Client: How does a nanobody grip a patch of helices and loops where greasy side chains lie among charged ones? The target is a type II toxin-antitoxin system VapC family toxin from Treponema.

Target sequence: MNIVLDASAAIEMALNMKHASLFKEICANADCIFAPDIYPSEITNVFWKYRNFSSLDTTICEKGIEYCIELIDDFIHTKLLCNKAYKESIKYRHPVYDMFYLIVAQKYNAKLLTRDKKLAKISAEMNIEVISY

Starting nanobody: QVQLQESGGGLVQAGGSLRLSCTYSGQTSLILSMGWFRQAPGKERETVATIDMLRGSTQYADAVKGRFTISRDNAKDTVYLEMNSLKPEDTAVYYCASGNGRYLDPSTANWGQGTQVTVSS

This is the structural model for those sequences.
Amino acid sequence: MNIVLDASAAIEMALNMKHASLFKEICANADCIFAPDIYPSEITNVFWKYRNFSSLDTTICEKGIEYCIELIDDFIHTKLLCNKAYKESIKYRHPVYDMFYLIVAQKYNAKLLTRDKKLAKISAEMNIEVISY
Amino acid sequence: QVQLQESGGGLVQAGGSLRLSCTYSGQTSLILSMGWFRQAPGKERETVATIDMLRGSTQYADAVKGRFTISRDNAKDTVYLEMNSLKPEDTAVYYCASGNGRYLDPSTANWGQGTQVTVSS
């Protein structure tokens, strides 16, 4: 089973939140874990917010960023996906950034692992299997 | 920060067996790799065995393949090194290490204090 991991699920794992153990088990059993190459930037920005707005220790943030990036087996270049992501974002009235995750899921026949309920709904509409909690 | 405590070292005759333990504590939710390294007198520290803490896959140095087994017990926050068919060449200080990546990088790893293993002929 191939997985596309989005930032929300990765953060859940890194910070040992409510569903971290379930996401870790799914990732442990995956054949390959994919993400679009925008994922490292999203992860980094989330931890910057935690440090600056939630006073999370900077060492924990740095290690959390490393952890989340290291979860991914293959980062998929989004440069070649922009035209499709734009068209799909218009069709589904959803931000382009999220469309990259869904397009990667289609390309690699992968299930989406996410905590984002809006992304999960659109994933289902595109006939992409989703694992969400 | 991650704290690592090794135990189980000692003196053993050639052909004998020993089990090393490494208990980890602190910021352990971010650990993606653990491993055992060893350093003999006058030699550089070398990788012995590593384990991917997400998927459980293991890697071994050629010199120990088939004789040593790395394993983990998540309930006890402990990683083990089972050492069988010990040779005098296995004499070294054994160090436990942890990393935040799935590949254990010695330059950024957290290290234990080490435990001496001595194999007599």

Consultant: It has to cover nonpolar surface while compensating any polar groups it takes away from water. All the structures and binding effects we discuss are computed, not measured. Numbering runs sequentially along each chain, without an antibody scheme.

Client: The first design changes the binder's Leu30 to Ser, in CDR1. The leucine rests against the target's Ala14, Lys63, Gly64 and Tyr67. What happens?

Consultant: The predicted effect is strongly negative, and no reliable pose emerges. Serine is probably too short and polar to fill that largely nonpolar space between helices.

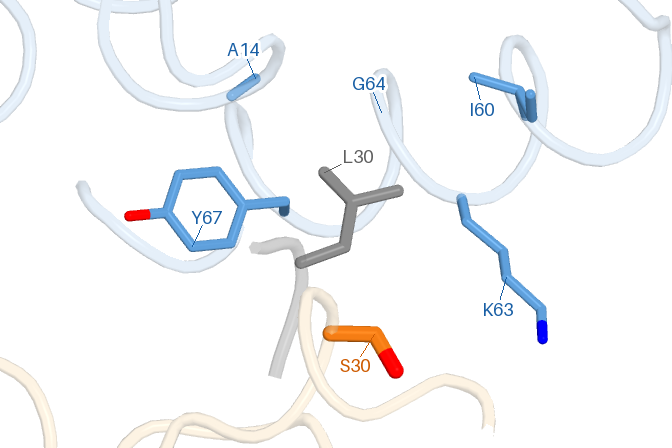
Leu30 to Ser near the target's Ala14, Lys63, Gly64 and Tyr67, with the old side chain gray, the new one orange and target residues blue. These views use one predicted model apiece and draw its polar contacts as dashes; a bond that most other predictions lack is treated as absent in the text.

Client: What about Gly101 to Asn in CDR3? The glycine only grazes the target's Glu70.

Consultant: This is expected to hurt, and the binder's placement becomes uncertain. A residue with little contact can still matter: glycine may allow a tight fit or a bend in the loop.

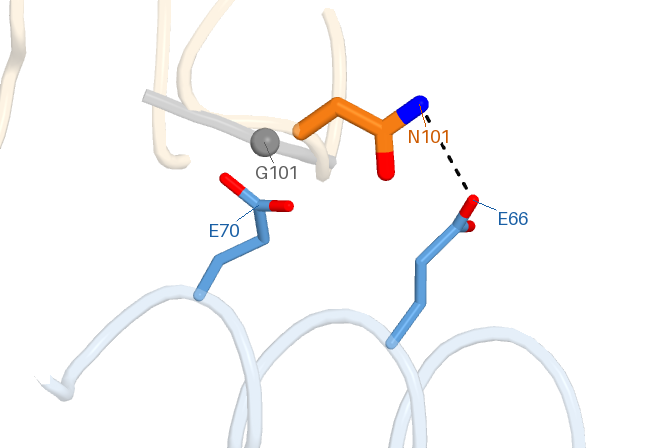
Gly101 to Asn beside the target's Glu66 and Glu70.

Client: And Gly101 to Asp, at the same spot by Glu70?

Consultant: That design is much less likely to bind, by the model, and has no dependable pose. Aspartate may add charge repulsion to the cost of losing glycine.

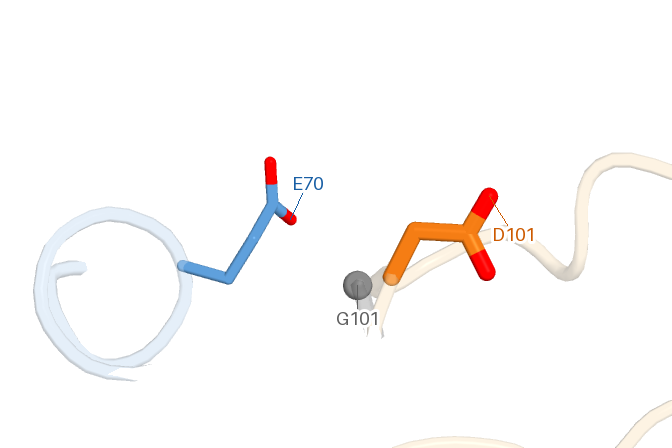
Gly101 to Asp beside the target's Glu70.

Client: In CDR2, take Arg55 to Leu. The arginine touches the target's Ala28 and Ile33, hydrogen-bonds to the backbone of Ala30 and Asp31, and forms a salt bridge with Asp73.

Consultant: The modelled interface deteriorates sharply, leaving no trustworthy pose. Leucine offers neither side-chain hydrogen bonds nor charge, which this oxygen-rich spot appears to need.

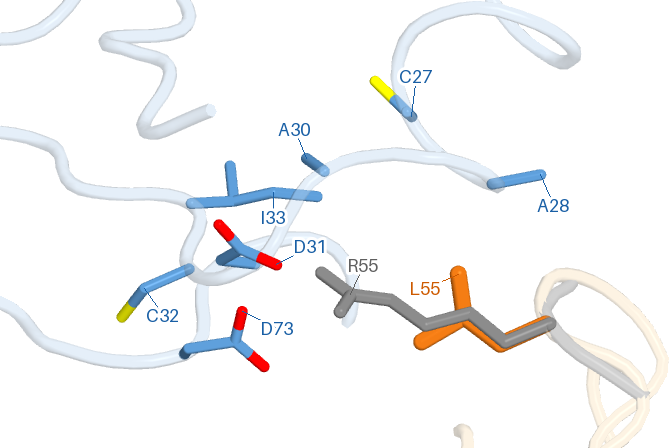
Arg55 to Leu, laid onto the earlier design's pose, near the target's Ala28, Ala30, Asp31, Ile33 and Asp73.

Client: How does Leu30 to Met fare, where leucine meets the target's Ala14, Lys63, Gly64 and Tyr67?

Consultant: It is expected to enhance affinity, and replaces the start as the incumbent, the best design so far. Methionine keeps the same neighbours, and its flexible, unbranched chain may fit them more closely. Elsewhere, the binder's Ser29 gains a hydrogen bond from its backbone to the target's Lys24, and Leu54 reaches Ala28, though Arg55 loses its bond to Asp31.

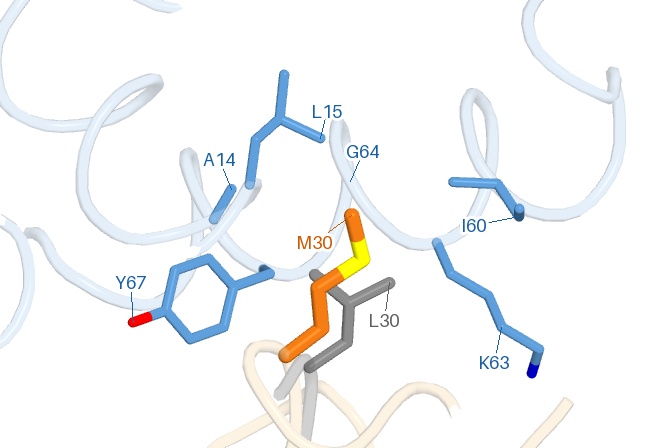
Leu30 to Met among the target's Ala14, Lys63, Gly64 and Tyr67.

Client: With Met30 in place, consider Asn100 to Ala in CDR3. The asparagine leans on the target's Lys63.

Consultant: The modelled interface improves, so this is the new incumbent. Alanine lies against the target's Glu66 and Tyr67 instead. Perhaps a small methyl group settles against that helix more easily than an amide.

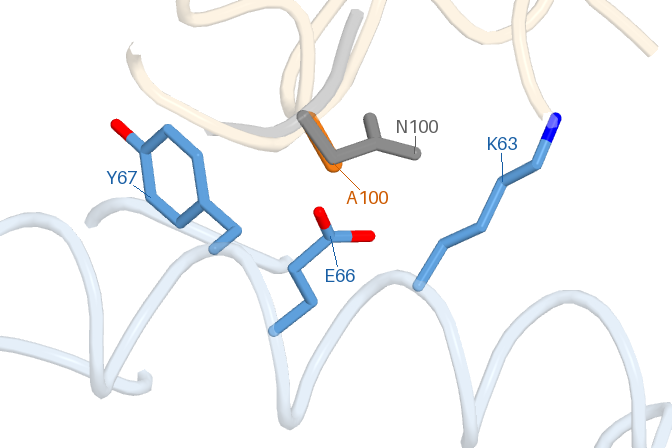
Asn100 to Ala near the target's Lys63, Glu66 and Tyr67.

Client: Next come Leu32 to Phe in CDR1 and Ala100 to Asn. Leucine contacts the target's Tyr67, Glu70 and Leu71, while alanine contacts Glu66 and Tyr67.

Consultant: The predicted effect is positive, and both are carried forward. Phe32 keeps leucine's partners, Asn100 meets Lys63 and Glu66, and the binder's Arg102 now rests on Glu70. This design differs from the earlier Met30 incumbent only by Phe32, so the ring does appear to help, perhaps by covering more surface. Whether restoring asparagine contributes is unresolved.

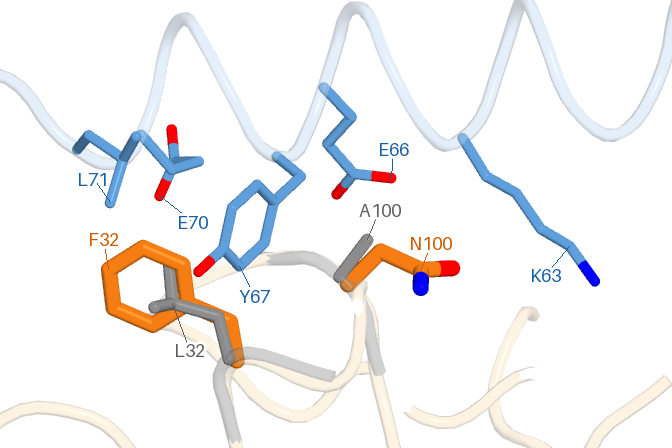
Leu32 to Phe and Ala100 to Asn near the target's Lys63, Glu66, Tyr67, Glu70 and Leu71.

Client: What does Gly101 to Asn do in this background, where glycine brushes the target's Glu66 and Glu70?

Consultant: It is expected to reduce affinity. The new asparagine lies against Glu70, but the binder's Asn100 loses Glu66, suggesting that a side chain here disturbs the loop.

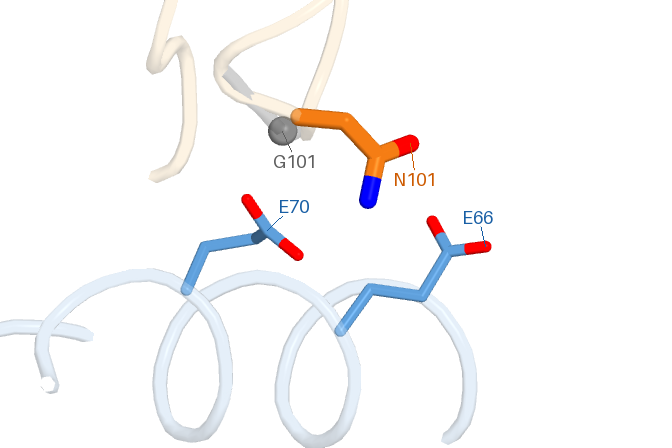
Gly101 to Asn by the target's Glu66 and Glu70.

Client: Suppose we pair Asn100 to Leu with Gly101 to Val. Asparagine touches the target's Lys63 and Glu66, and glycine skims Glu66 and Glu70.

Consultant: The pair is expected to hurt badly. Leu100 retains asparagine's partners and Val101 presses on both glutamates, but the binder's Arg55 loses its contact with Ala28 and its bond to the Ala30 backbone. Extra bulk may shift the whole binder, though neither mutation can be singled out.

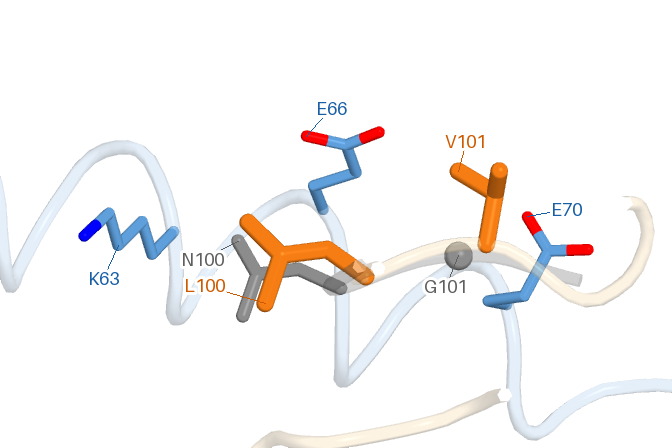
Asn100 to Leu and Gly101 to Val near the target's Lys63, Glu66 and Glu70.

Client: And Phe32 to Arg? The ring sits against the target's Tyr67, Glu70 and Leu71.

Consultant: This design is more likely to bind, by the model, and becomes the incumbent. Arg32 gives up Leu71 but still lies on Tyr67, and it hydrogen-bonds to the Glu70 backbone. The binder's Arg55 gains a bond to the Cys27 backbone, while Arg102 adds a salt bridge with Glu70 and trades its bond to the Leu71 backbone for one to Ile72. Arginine probably suits this acidic edge because it combines a packing surface with a charged, hydrogen-bonding tip.

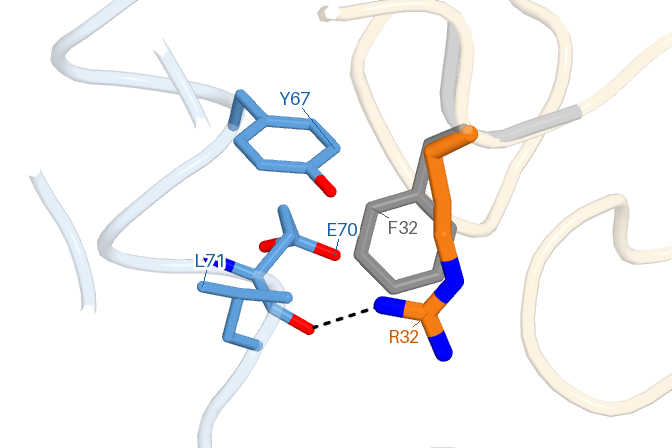
Phe32 to Arg near the target's Tyr67, Glu70 and Leu71.

Client: What of Asn100 to Lys with Gly101 to Leu? The old residues lie by the target's Lys63 and Glu66, and lightly by Glu66 and Glu70, respectively.

Consultant: The predicted effect is strongly negative, with no convincing pose. Lysine might be repelled by Lys63, or leucine might crowd the helix; the pairing cannot separate these possibilities.

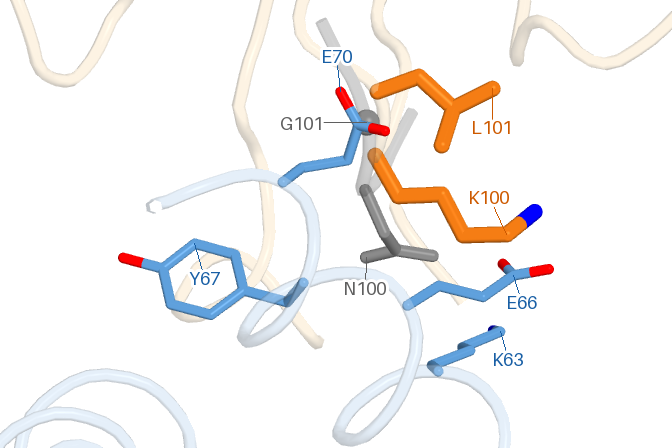
Asn100 to Lys and Gly101 to Leu near the target's Lys63, Glu66, Tyr67 and Glu70.

Client: Now take Leu54 to Gly, in CDR2, with Gly101 to Asp. Leucine covers the target's Lys24, Cys27 and Ala28, and glycine just reaches Glu66 and Glu70.

Consultant: Together they are expected to reduce affinity greatly, and the pose is unresolved. Removing leucine presumably uncovers nonpolar surface, but Asp101 alone is already damaging in the starting design, so the cost at position 54 is unknown.

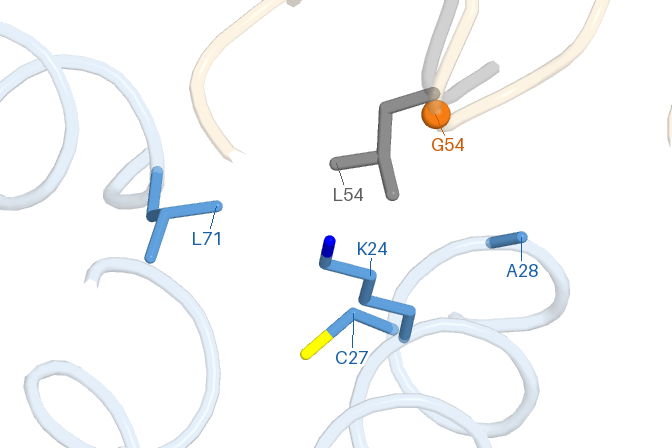
Leu54 to Gly near the target's Lys24, Cys27, Ala28 and Leu71.

Client: How about Gly101 to Tyr alone, at that faint contact with the target's Glu66 and Glu70?

Consultant: The modelled interface deteriorates severely. Tyrosine lies against both glutamates and hydrogen-bonds to Glu66, yet the binder's Arg32 loses Tyr67, Leu54 loses Ala28, and Arg102's backbone loses its bond to Glu70. The ring seems to win local contacts by displacing more useful ones.

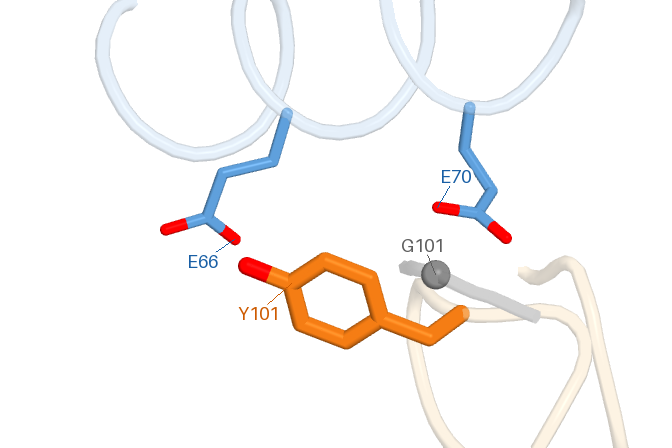
Gly101 to Tyr beside the target's Glu66 and Glu70.

Client: Consider Ser29 to Asn in CDR1 with Arg102 to Ser in CDR3. Ser29 touches the target's Asn16 and hydrogen-bonds to Lys24 and the Ala14 backbone. Arg102 forms salt bridges with Glu70 and Asp73 and bonds to the backbone of Glu70 and Ile72.

Consultant: The result is less likely to bind, by the model. Asn29 preserves serine's contacts. Ser102 hydrogen-bonds to Glu70 but loses the salt bridges and the Ile72 bond, and the binder's Leu54 leaves Cys27. Losing arginine is the likelier cause, though it is not isolated.

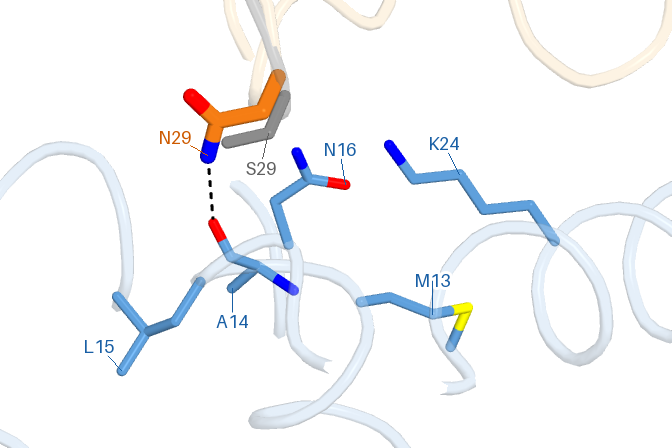
Ser29 to Asn near the target's Ala14, Asn16 and Lys24.

Client: And Ser29 to Arg, where serine meets the target's Ala14, Asn16 and Lys24?

Consultant: It is expected to hurt considerably. Arginine touches Leu15 and Asn16, and its backbone still bonds to Lys24, but the Ala14 hydrogen bond disappears and the binder's Leu54 slips off Cys27. A long cation near Lys24 probably fits poorly where a short polar group can reach the target's backbone.

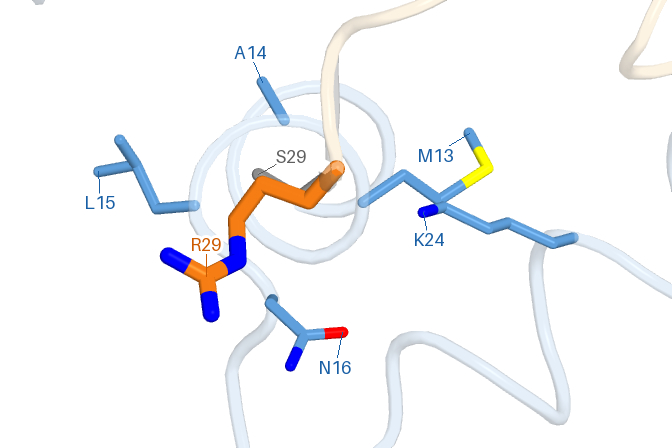
Ser29 to Arg near the target's Ala14, Leu15, Asn16 and Lys24.

Client: Which design is best overall?

Consultant: The one that differs from the start by Leu30 to Met and Leu32 to Arg. By the model, it is much more likely to bind than the start, and its interface is confidently predicted.

Final sequence: QVQLQESGGGLVQAGGSLRLSCTYSGQTSMIRSMGWFRQAPGKERETVATIDMLRGSTQYADAVKGRFTISRDNAKDTVYLEMNSLKPEDTAVYYCASGNGRYLDPSTANWGQGTQVTVSS

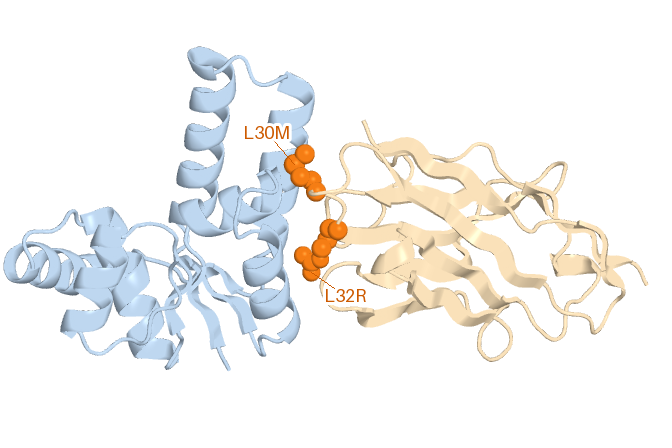
The whole final complex, with the target pale blue, the binder pale orange and the side chains that differ from the start as orange spheres.

Client: So what does this target want from a binder?

Consultant: The predictions favor a nonpolar core bordered by arginines. Binder position 30 wants a flexible hydrophobe, methionine being the best tried, against the target's Ala14, Lys63, Gly64 and Tyr67. Leu54 covers the helix around Cys27, although its contribution is not isolated. Arginine at 32 and 55, and probably at 102, suits the exposed backbone oxygens and the acidic stretch containing Glu70 and Asp73. Position 29 appears to need a short polar side chain, and position 100 accommodates alanine or asparagine.

The predictions argue against serine at 30, leucine at 55, arginine at 29 and replacing Gly101, where even added contacts come with a poorer modelled interface.